# Designing a minibinder against methyltransferase H

A tryptophan marks one end of this binding site on ribosomal RNA large subunit methyltransferase H from Chromobacterium violaceum. Beside it lie methionine-rich helical surfaces, charged side chains and the chain's terminal loop. All structures and binding outcomes here come from computation, not experiment.

Target sequence: MKITILAVGTKMPRWVDEAYTDYAKRFGRDITLELKEIKPEKRGGGVTAEKGIAAEHERLIAAIPPRARLVVMDERGKNWTSVKLAEGLKEWMAGGGDVVFVIGGADGLSAELKQRADVLLQLSAMTLPHGMVRVMLAEQIYRAYSILNNHPYHRE

Starting binder, 86 residues: HHHERSVRNMPKEDKKLVRLTMRVFMGYIREAKEAGDDKMAEQLKKFLKKKLRDDVSSDEEEYNMFVNLINNDGSDEDVDALFDYL

Co-folded model of the target and the binder:
Amino acid sequence: MKITILAVGTKMPRWVDEAYTDYAKRFGRDITLELKEIKPEKRGGGVTAEKGIAAEHERLIAAIPPRARLVVMDERGKNWTSVKLAEGLKEWMAGGGDVVFVIGGADGLSAELKQRADVLLQLSAMTLPHGMVRVMLAEQIYRAYSILNNHPYHRE
Amino acid sequence: HHHERSVRNMPKEDKKLVRLTMRVFMGYIREAKEAGDDKMAEQLKKFLKKKLRDDVSSDEEEYNMFVNLINNDGSDEDVDALFDYL
């Protein structure tokens, strides 16, 4: 199964990329975790937040495989435990399809994309820096994977 | 489940993941402080302390070492030194 983190934003600090890569390489042959960066639309100079979100939406939609399970990251989404995420991951693996996690840019995601989501999910009720969100999501997916495989990384 | 979670008892490869994650979070805290955004810096510190308590360490002595590192705006070298000690 392939899990894709589809994230609006490029040019992250090297230490963000290093941390992400270390999580991504820890998965066994049954899961591939990959990151696909989506170019953000620059704001200002006549480009409104609404126009920026719309441009980013089109890029995101084009990058989502047709039958992938869509998980959208949102501060007002469901607050799953690591055990609940592991249960979700197990169900998605049994379904045989790929999974896409979407992280929005500075102004968030379109209402249309959120409505399409199979799950709206939060990492925190507070707004976090974008590089923290990527690394934290990779960590949470790895923790869920560890639960399914009884790896000692998981806290009970 | 009755086992205490602590960094001391983690396999070496898992310690590395937690260390790298810690360096990312400390990096963003330092960025917020350098930008003069003290409210964001304090919010990120509180978030990191809660995450460490909830997900990483239930050992009080170990947790206090993390709190001291955060409160003193620990560098990447300070993070590495703590993880080498643990």
């Amino acid at each position: 199964m392939k899990i894709t983190i589809l994230a609006v934003g490029t040019k992250m600090p090297r230490w963000v990329d290093e941390a992400y890569t270390d999580y991504a390489k820890r998965f066994g042959r049954d899961i591939t975790l990959e990151l696909k960066e989506i170019k953000p639309e620059k704001r200002g100079g006549g480009v409104t937040a609404e126009k920026g979100i719309a441009a980013e939406h089109e890029r995101l939609i084009a990058a989502i495989p047709p039958r992938a399970r869509l998980v959208v990251m949102d501060e007002r989404g469901k607050n799953w435990t690591s055990v609940k995420l592991a249960e979700g991951l197990k169900e998605w693996m049994a379904g045989g399809g790929d999974v896409v996690f979407v992280i929005g840019g500075a102004d968030g995601l379109s209402a249309e994309l959120k409505q399409r989501a199979d799950v709206l999910l939060q990492l925190s009720a507070m707004t976090l820096p974008h590089g923290m969100v990527r690394v934290m999501l990779a960590e949470q997916i790895y923790r869920a994977y560890s639960i399914l495989n009884n790896h000692p990384y998981h806290r009970e | 489940h009755h086992h205490e979670r602590s960094v001391r008892n983690m396999p070496k490869e898992d310690k590395k993941l937690v260390r790298l994650t810690m360096r990312v979070f400390m990096g963003y805290i330092r960025e917020a402080k350098e930008a003069g955004d003290d409210k964001m810096a304090e919010q990120l510190k509180k978030f990191l302390k809660k995450k460490l308590r909830d997900d990483v360490s239930s050992d009080e002595e170990e947790y206090n070492m993390f709190v001291n590192l955060i409160n003193n705006d620990g560098s990447d070298e300070d993070v590495d030194a703590l993880f080498d000690y643990l």

Each candidate is built on, and compared with, the best design so far, called the template. Edited positions always belong to the binder.

## Helix 1 and the neighboring helix

What does L17→V do in helix 1? The candidate underperforms in silico. L17 lies against target D22, Y23, R26 and Y142, with a backbone hydrogen bond to Y23. The valine version cannot be placed reliably, perhaps because its shorter side chain fails to span these residues.

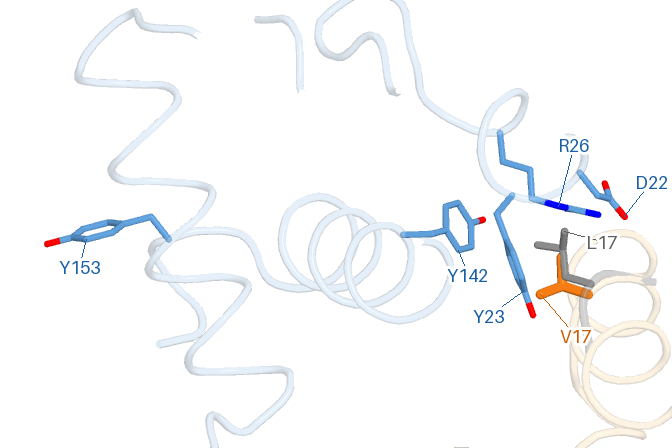
L17→V beside target D22, Y23, R26 and Y142, with the old side chain gray, the new one orange and target residues blue. The close-ups each come from a single predicted structure, whose polar contacts are dashed; the description keeps to bonds found in a majority of the models.

How does K16→L fare next door? Predicted affinity is lower. K16 forms a salt bridge with target D22, though it also sits near the like-charged target K25. Leucine removes both attraction and repulsion, and the binding mode becomes uncertain; the salt bridge may matter more.

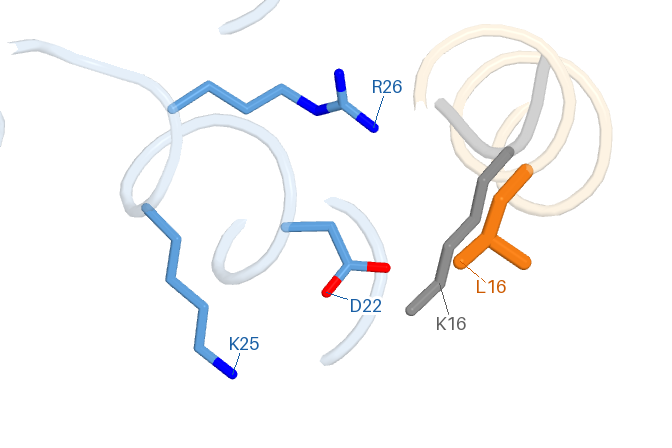
K16→L near target D22, K25 and R26.

What about K16→R together with L44→A in helix 2? This pair underperforms badly in silico, yielding no dependable complex. Arginine keeps the charge that pairs with target D22, while alanine gives up the bulk that covers target P129 and M132. Lost packing is plausible, but neither edit is tested alone.

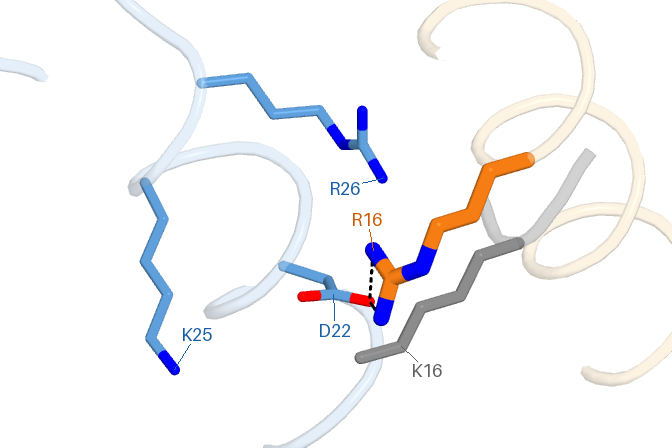
K16→R near target D22, K25 and R26.

What follows from L20→R in helix 1 with F47→A in helix 2? Predicted affinity is higher, and this becomes the template. L20 touches target A19 and D22; arginine keeps A19 and forms salt bridges with target E18 and D22, while binder K16 loses its own bridge. F47 covers target S124, M126, L128, M132 and M136, whereas alanine only grazes M126 and L128. Arginine suits the acidic patch, but the credit belongs to the pair.

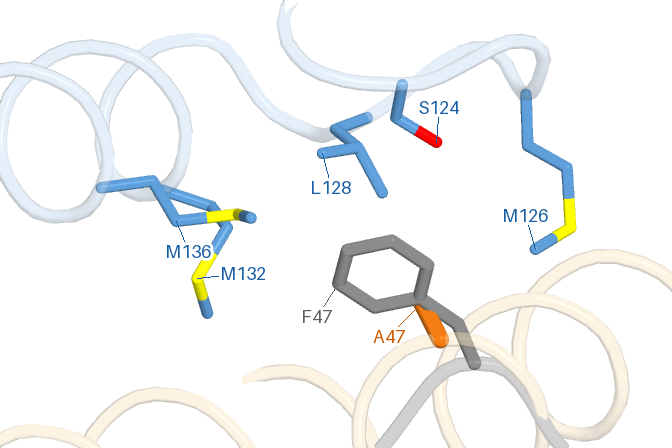
F47→A facing target S124, M126, L128, M132 and M136.

How do Q43→A and A47→V compare, both in helix 2? Together they underperform in silico. Position 43 still touches target M126, and valine now rests against it too. Elsewhere, contacts both form and break, including a lost backbone hydrogen bond between binder E13 and target R26. No single cause stands out.

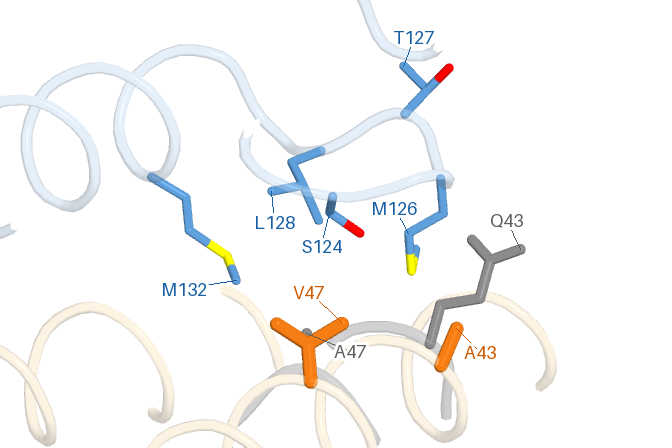
Q43→A and A47→V near target S124, M126 and L128.

## The tryptophan patch

What happens with Y28→E in helix 1? Predicted affinity is much lower. The tyrosine nestles among target W15, V16, P129, G131 and M132. Glutamate offers a charge to this largely nonpolar surface, and no trustworthy arrangement emerges.

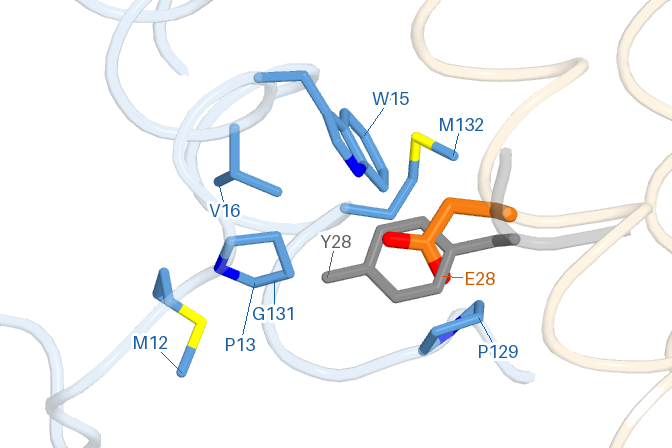
Y28→E among target W15, V16, P129, G131 and M132.

And Y28→Q? It also underperforms heavily in silico, with its placement unresolved. Glutamine is neutral, so charge alone cannot explain both results. The patch probably needs the ring's broad surface.

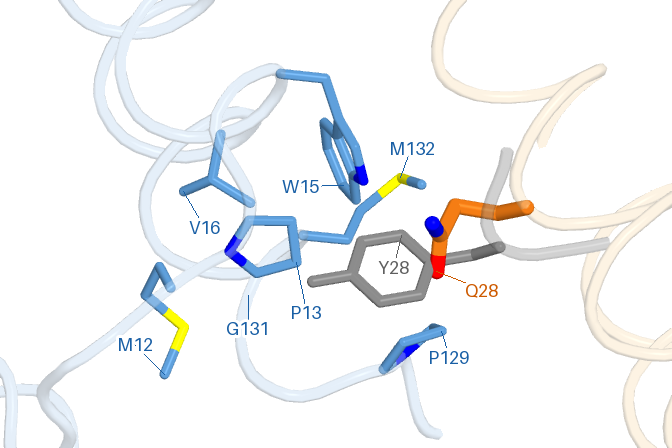
Y28→Q among target W15, V16, P129, G131 and M132.

## Around the central helices

What does D14→E change in helix 1? Predicted affinity drops. In the template, D14 forms a salt bridge with target R26. Glutamate has the same charge but holds no lasting contact, suggesting that its extra length misplaces the carboxylate.

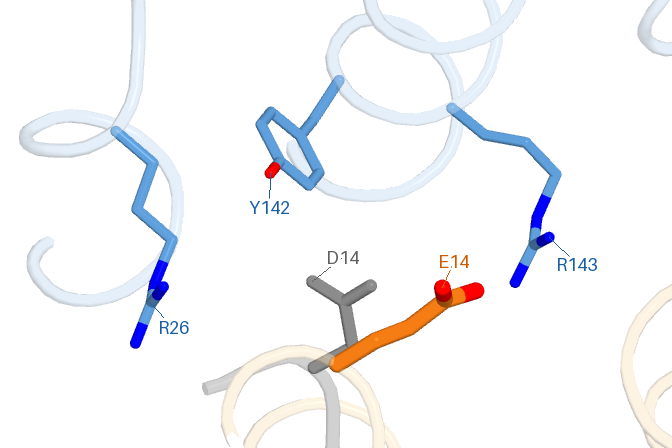
D14→E near target R26, Y142 and R143.

How does A47→R do in helix 2? It underperforms the template in silico. Where alanine skims target M126 and L128, arginine leans on M126 and finds no charged partner. Binder E13 again loses its bond to target R26. As with valine, added contact here brings no predicted benefit.

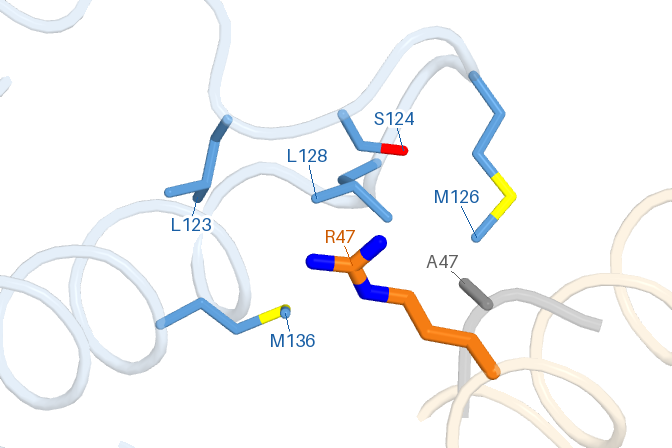
A47→R near target S124, M126, L128 and M136.

What if helix 1 takes both L17→V and Y28→M? Predicted affinity is far lower, and the binder's position is unclear. The edits shorten the side chain beside target Y23 and remove the ring beside target W15. L17→V already underperformed alone on the starting design, so methionine's share is unknown.

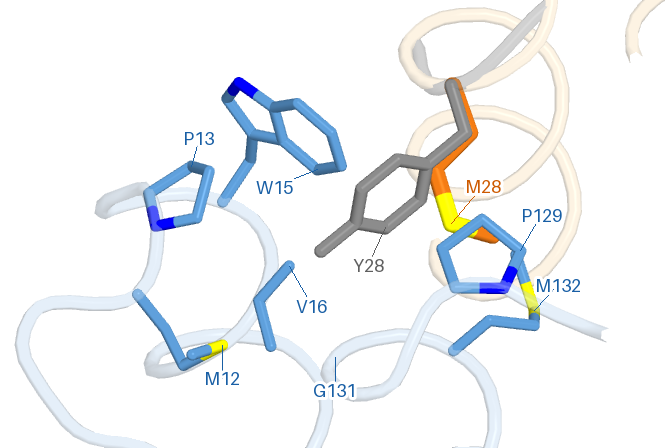
Y28→M, overlaid on the template's pose, near target W15, V16, P129 and M132.

What comes of K51→R in helix 2? The candidate underperforms in silico. Both side chains form a salt bridge with target E139, and arginine also reaches target M136. However, binder V24 loses target V16 and M132, and binder E13 loses its bond to target R26. The bulkier group may shift helix 1 indirectly.

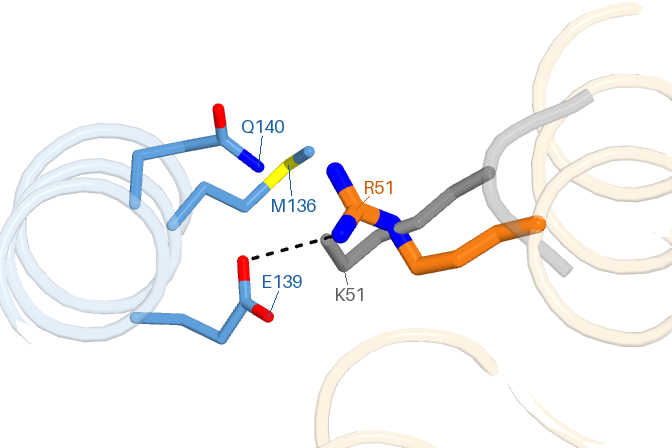
K51→R beside target M136, E139 and Q140.

How does T21→F fare in helix 1? Predicted affinity rises, and the edit is carried forward. Threonine makes a hydrogen bond to target Y23. Phenylalanine trades that for packing against target Y23, M132, V135, M136 and E139. Filling this mostly hydrophobic space appears to outweigh the lost bond, and another lost between binder D55 and target Q140.

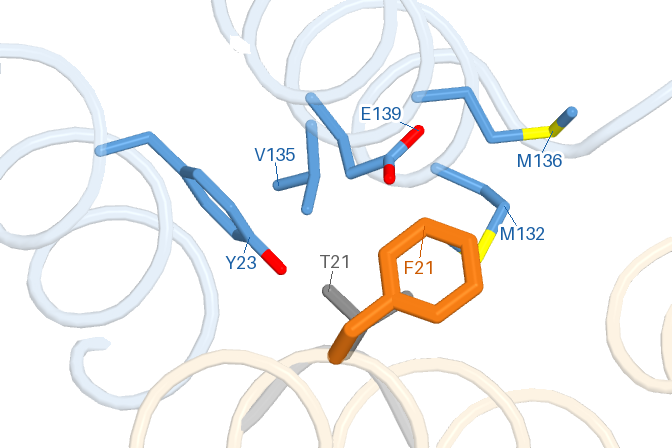
T21→F among target Y23, M132, V135, M136 and E139.

What about V18→I with V24→A, also in helix 1? The combination has lower predicted affinity. Isoleucine turns a marginal contact with target Y153 into a fuller one. Alanine stays against target W15, with a backbone hydrogen bond, but loses valine's contacts with target V16 and M132. That thinner coverage may be the cost, though the edits are not separated.

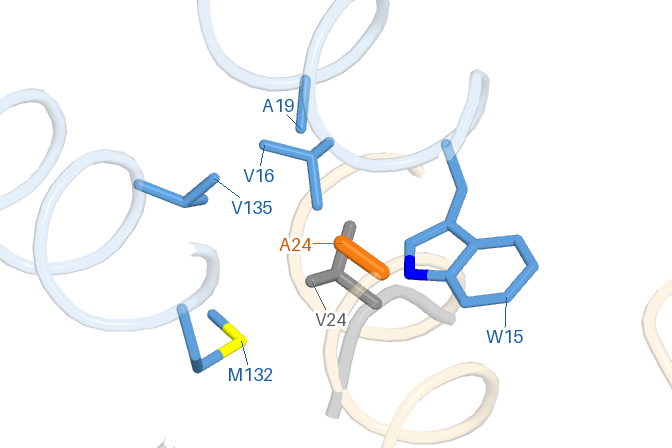
V24→A near target W15, V16, M132 and V135.

What does F25→M do one position along? It outperforms the template by a large margin in silico and replaces it. Phenylalanine here touches only target M132, whereas methionine reaches M132, V135 and M136. Binder F21 gives up M132 and V135, so the flexible chain may share this space better than a second ring. Binder M10 and V18 also gain contact with target Y153, as does binder R5 with target H154.

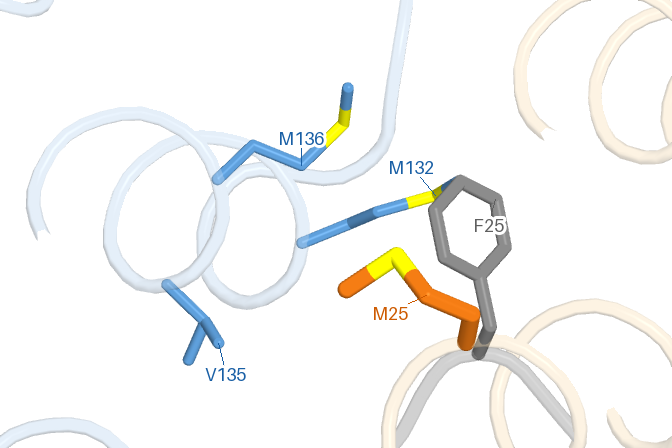
F25→M against target M132, V135 and M136.

How does A47→I compare in helix 2? Predicted affinity is essentially unchanged, so the template keeps alanine. Isoleucine presses against target S124 and M126, which alanine only brushes. The position tolerates this bulk without evidently profiting from it.

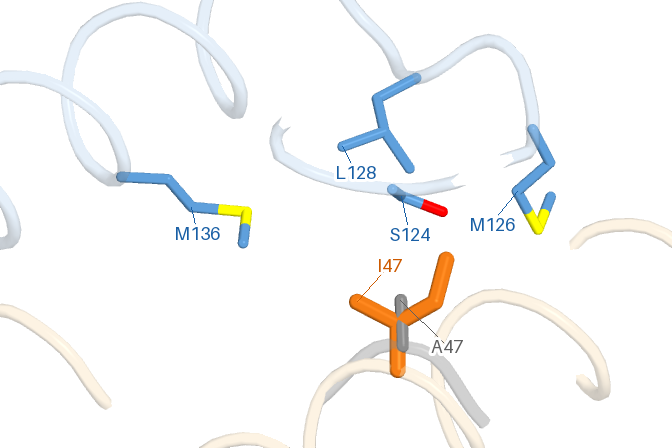
A47→I near target S124, M126, L128 and M136.

## The terminal loops

What results from M10→V in the binder's opening loop plus E31→F in helix 1? The candidate underperforms severely in silico. M10 rests on target Y153, and E31 just reaches target W15; neither replacement keeps a consistent contact. Valine may be too short and phenylalanine may be left exposed, but their effects cannot be told apart.

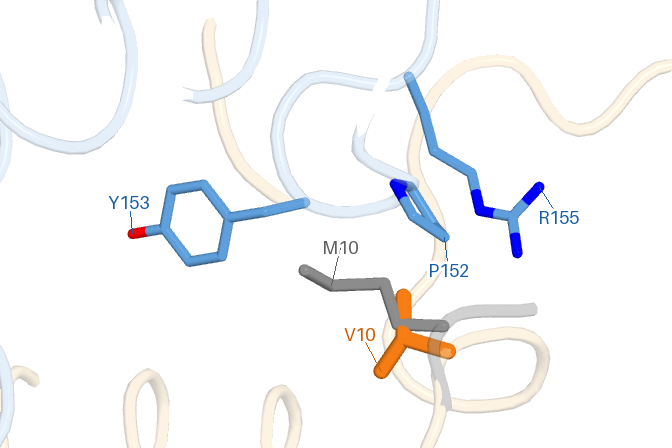
M10→V near target P152, Y153 and R155.

How does R5→E fare in the same loop? Predicted affinity is lower. Arginine touches target H154 and forms a salt bridge with target E156. Glutamate keeps H154 and adds contact with target R155, including a hydrogen bond to its backbone, but loses the bridge. Reversing the charge near E156 probably costs more than those contacts return.

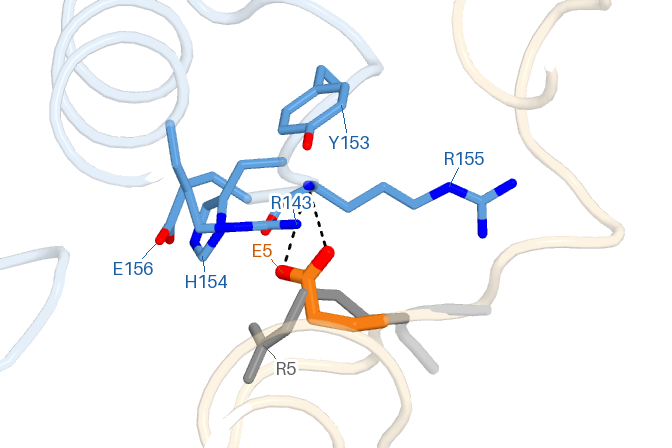
R5→E beside target H154, R155 and E156.

## What this target wants

The best design carries L20→R, T21→F, F25→M and F47→A. It far outperforms the start in silico, and its interface is predicted with confidence.

Final binder: HHHERSVRNMPKEDKKLVRRFMRVMMGYIREAKEAGDDKMAEQLKKALKKKLRDDVSSDEEEYNMFVNLINNDGSDEDVDALFDYL

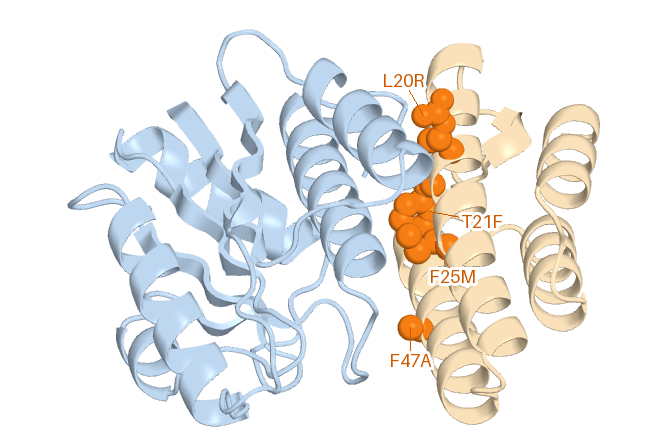
The whole final complex, with the target pale blue, the binder pale orange and side chains that differ from the start as orange spheres.

The predictions favor a hydrophobic face on binder helix 1: leucine at 17 and phenylalanine at 21 beside target Y23, flexible methionine at 25 against target M132, V135 and M136, and tyrosine at 28 by target W15. Binder M10, V24 and L44 also seem worth keeping, although each was changed only alongside another edit.

Around that face, the models favor matched charges of suitable length: binder R5 with target E156, binder D14 with target R26, binder R20 with target E18 and D22, and binder K51 with target E139. Alanine suffices at binder position 47.

They disfavor shortening binder L17, replacing the Y28 ring, making R5 acidic or lengthening D14 or K51, even with the charge preserved. On the starting design, they also disfavor an uncharged leucine in place of binder K16.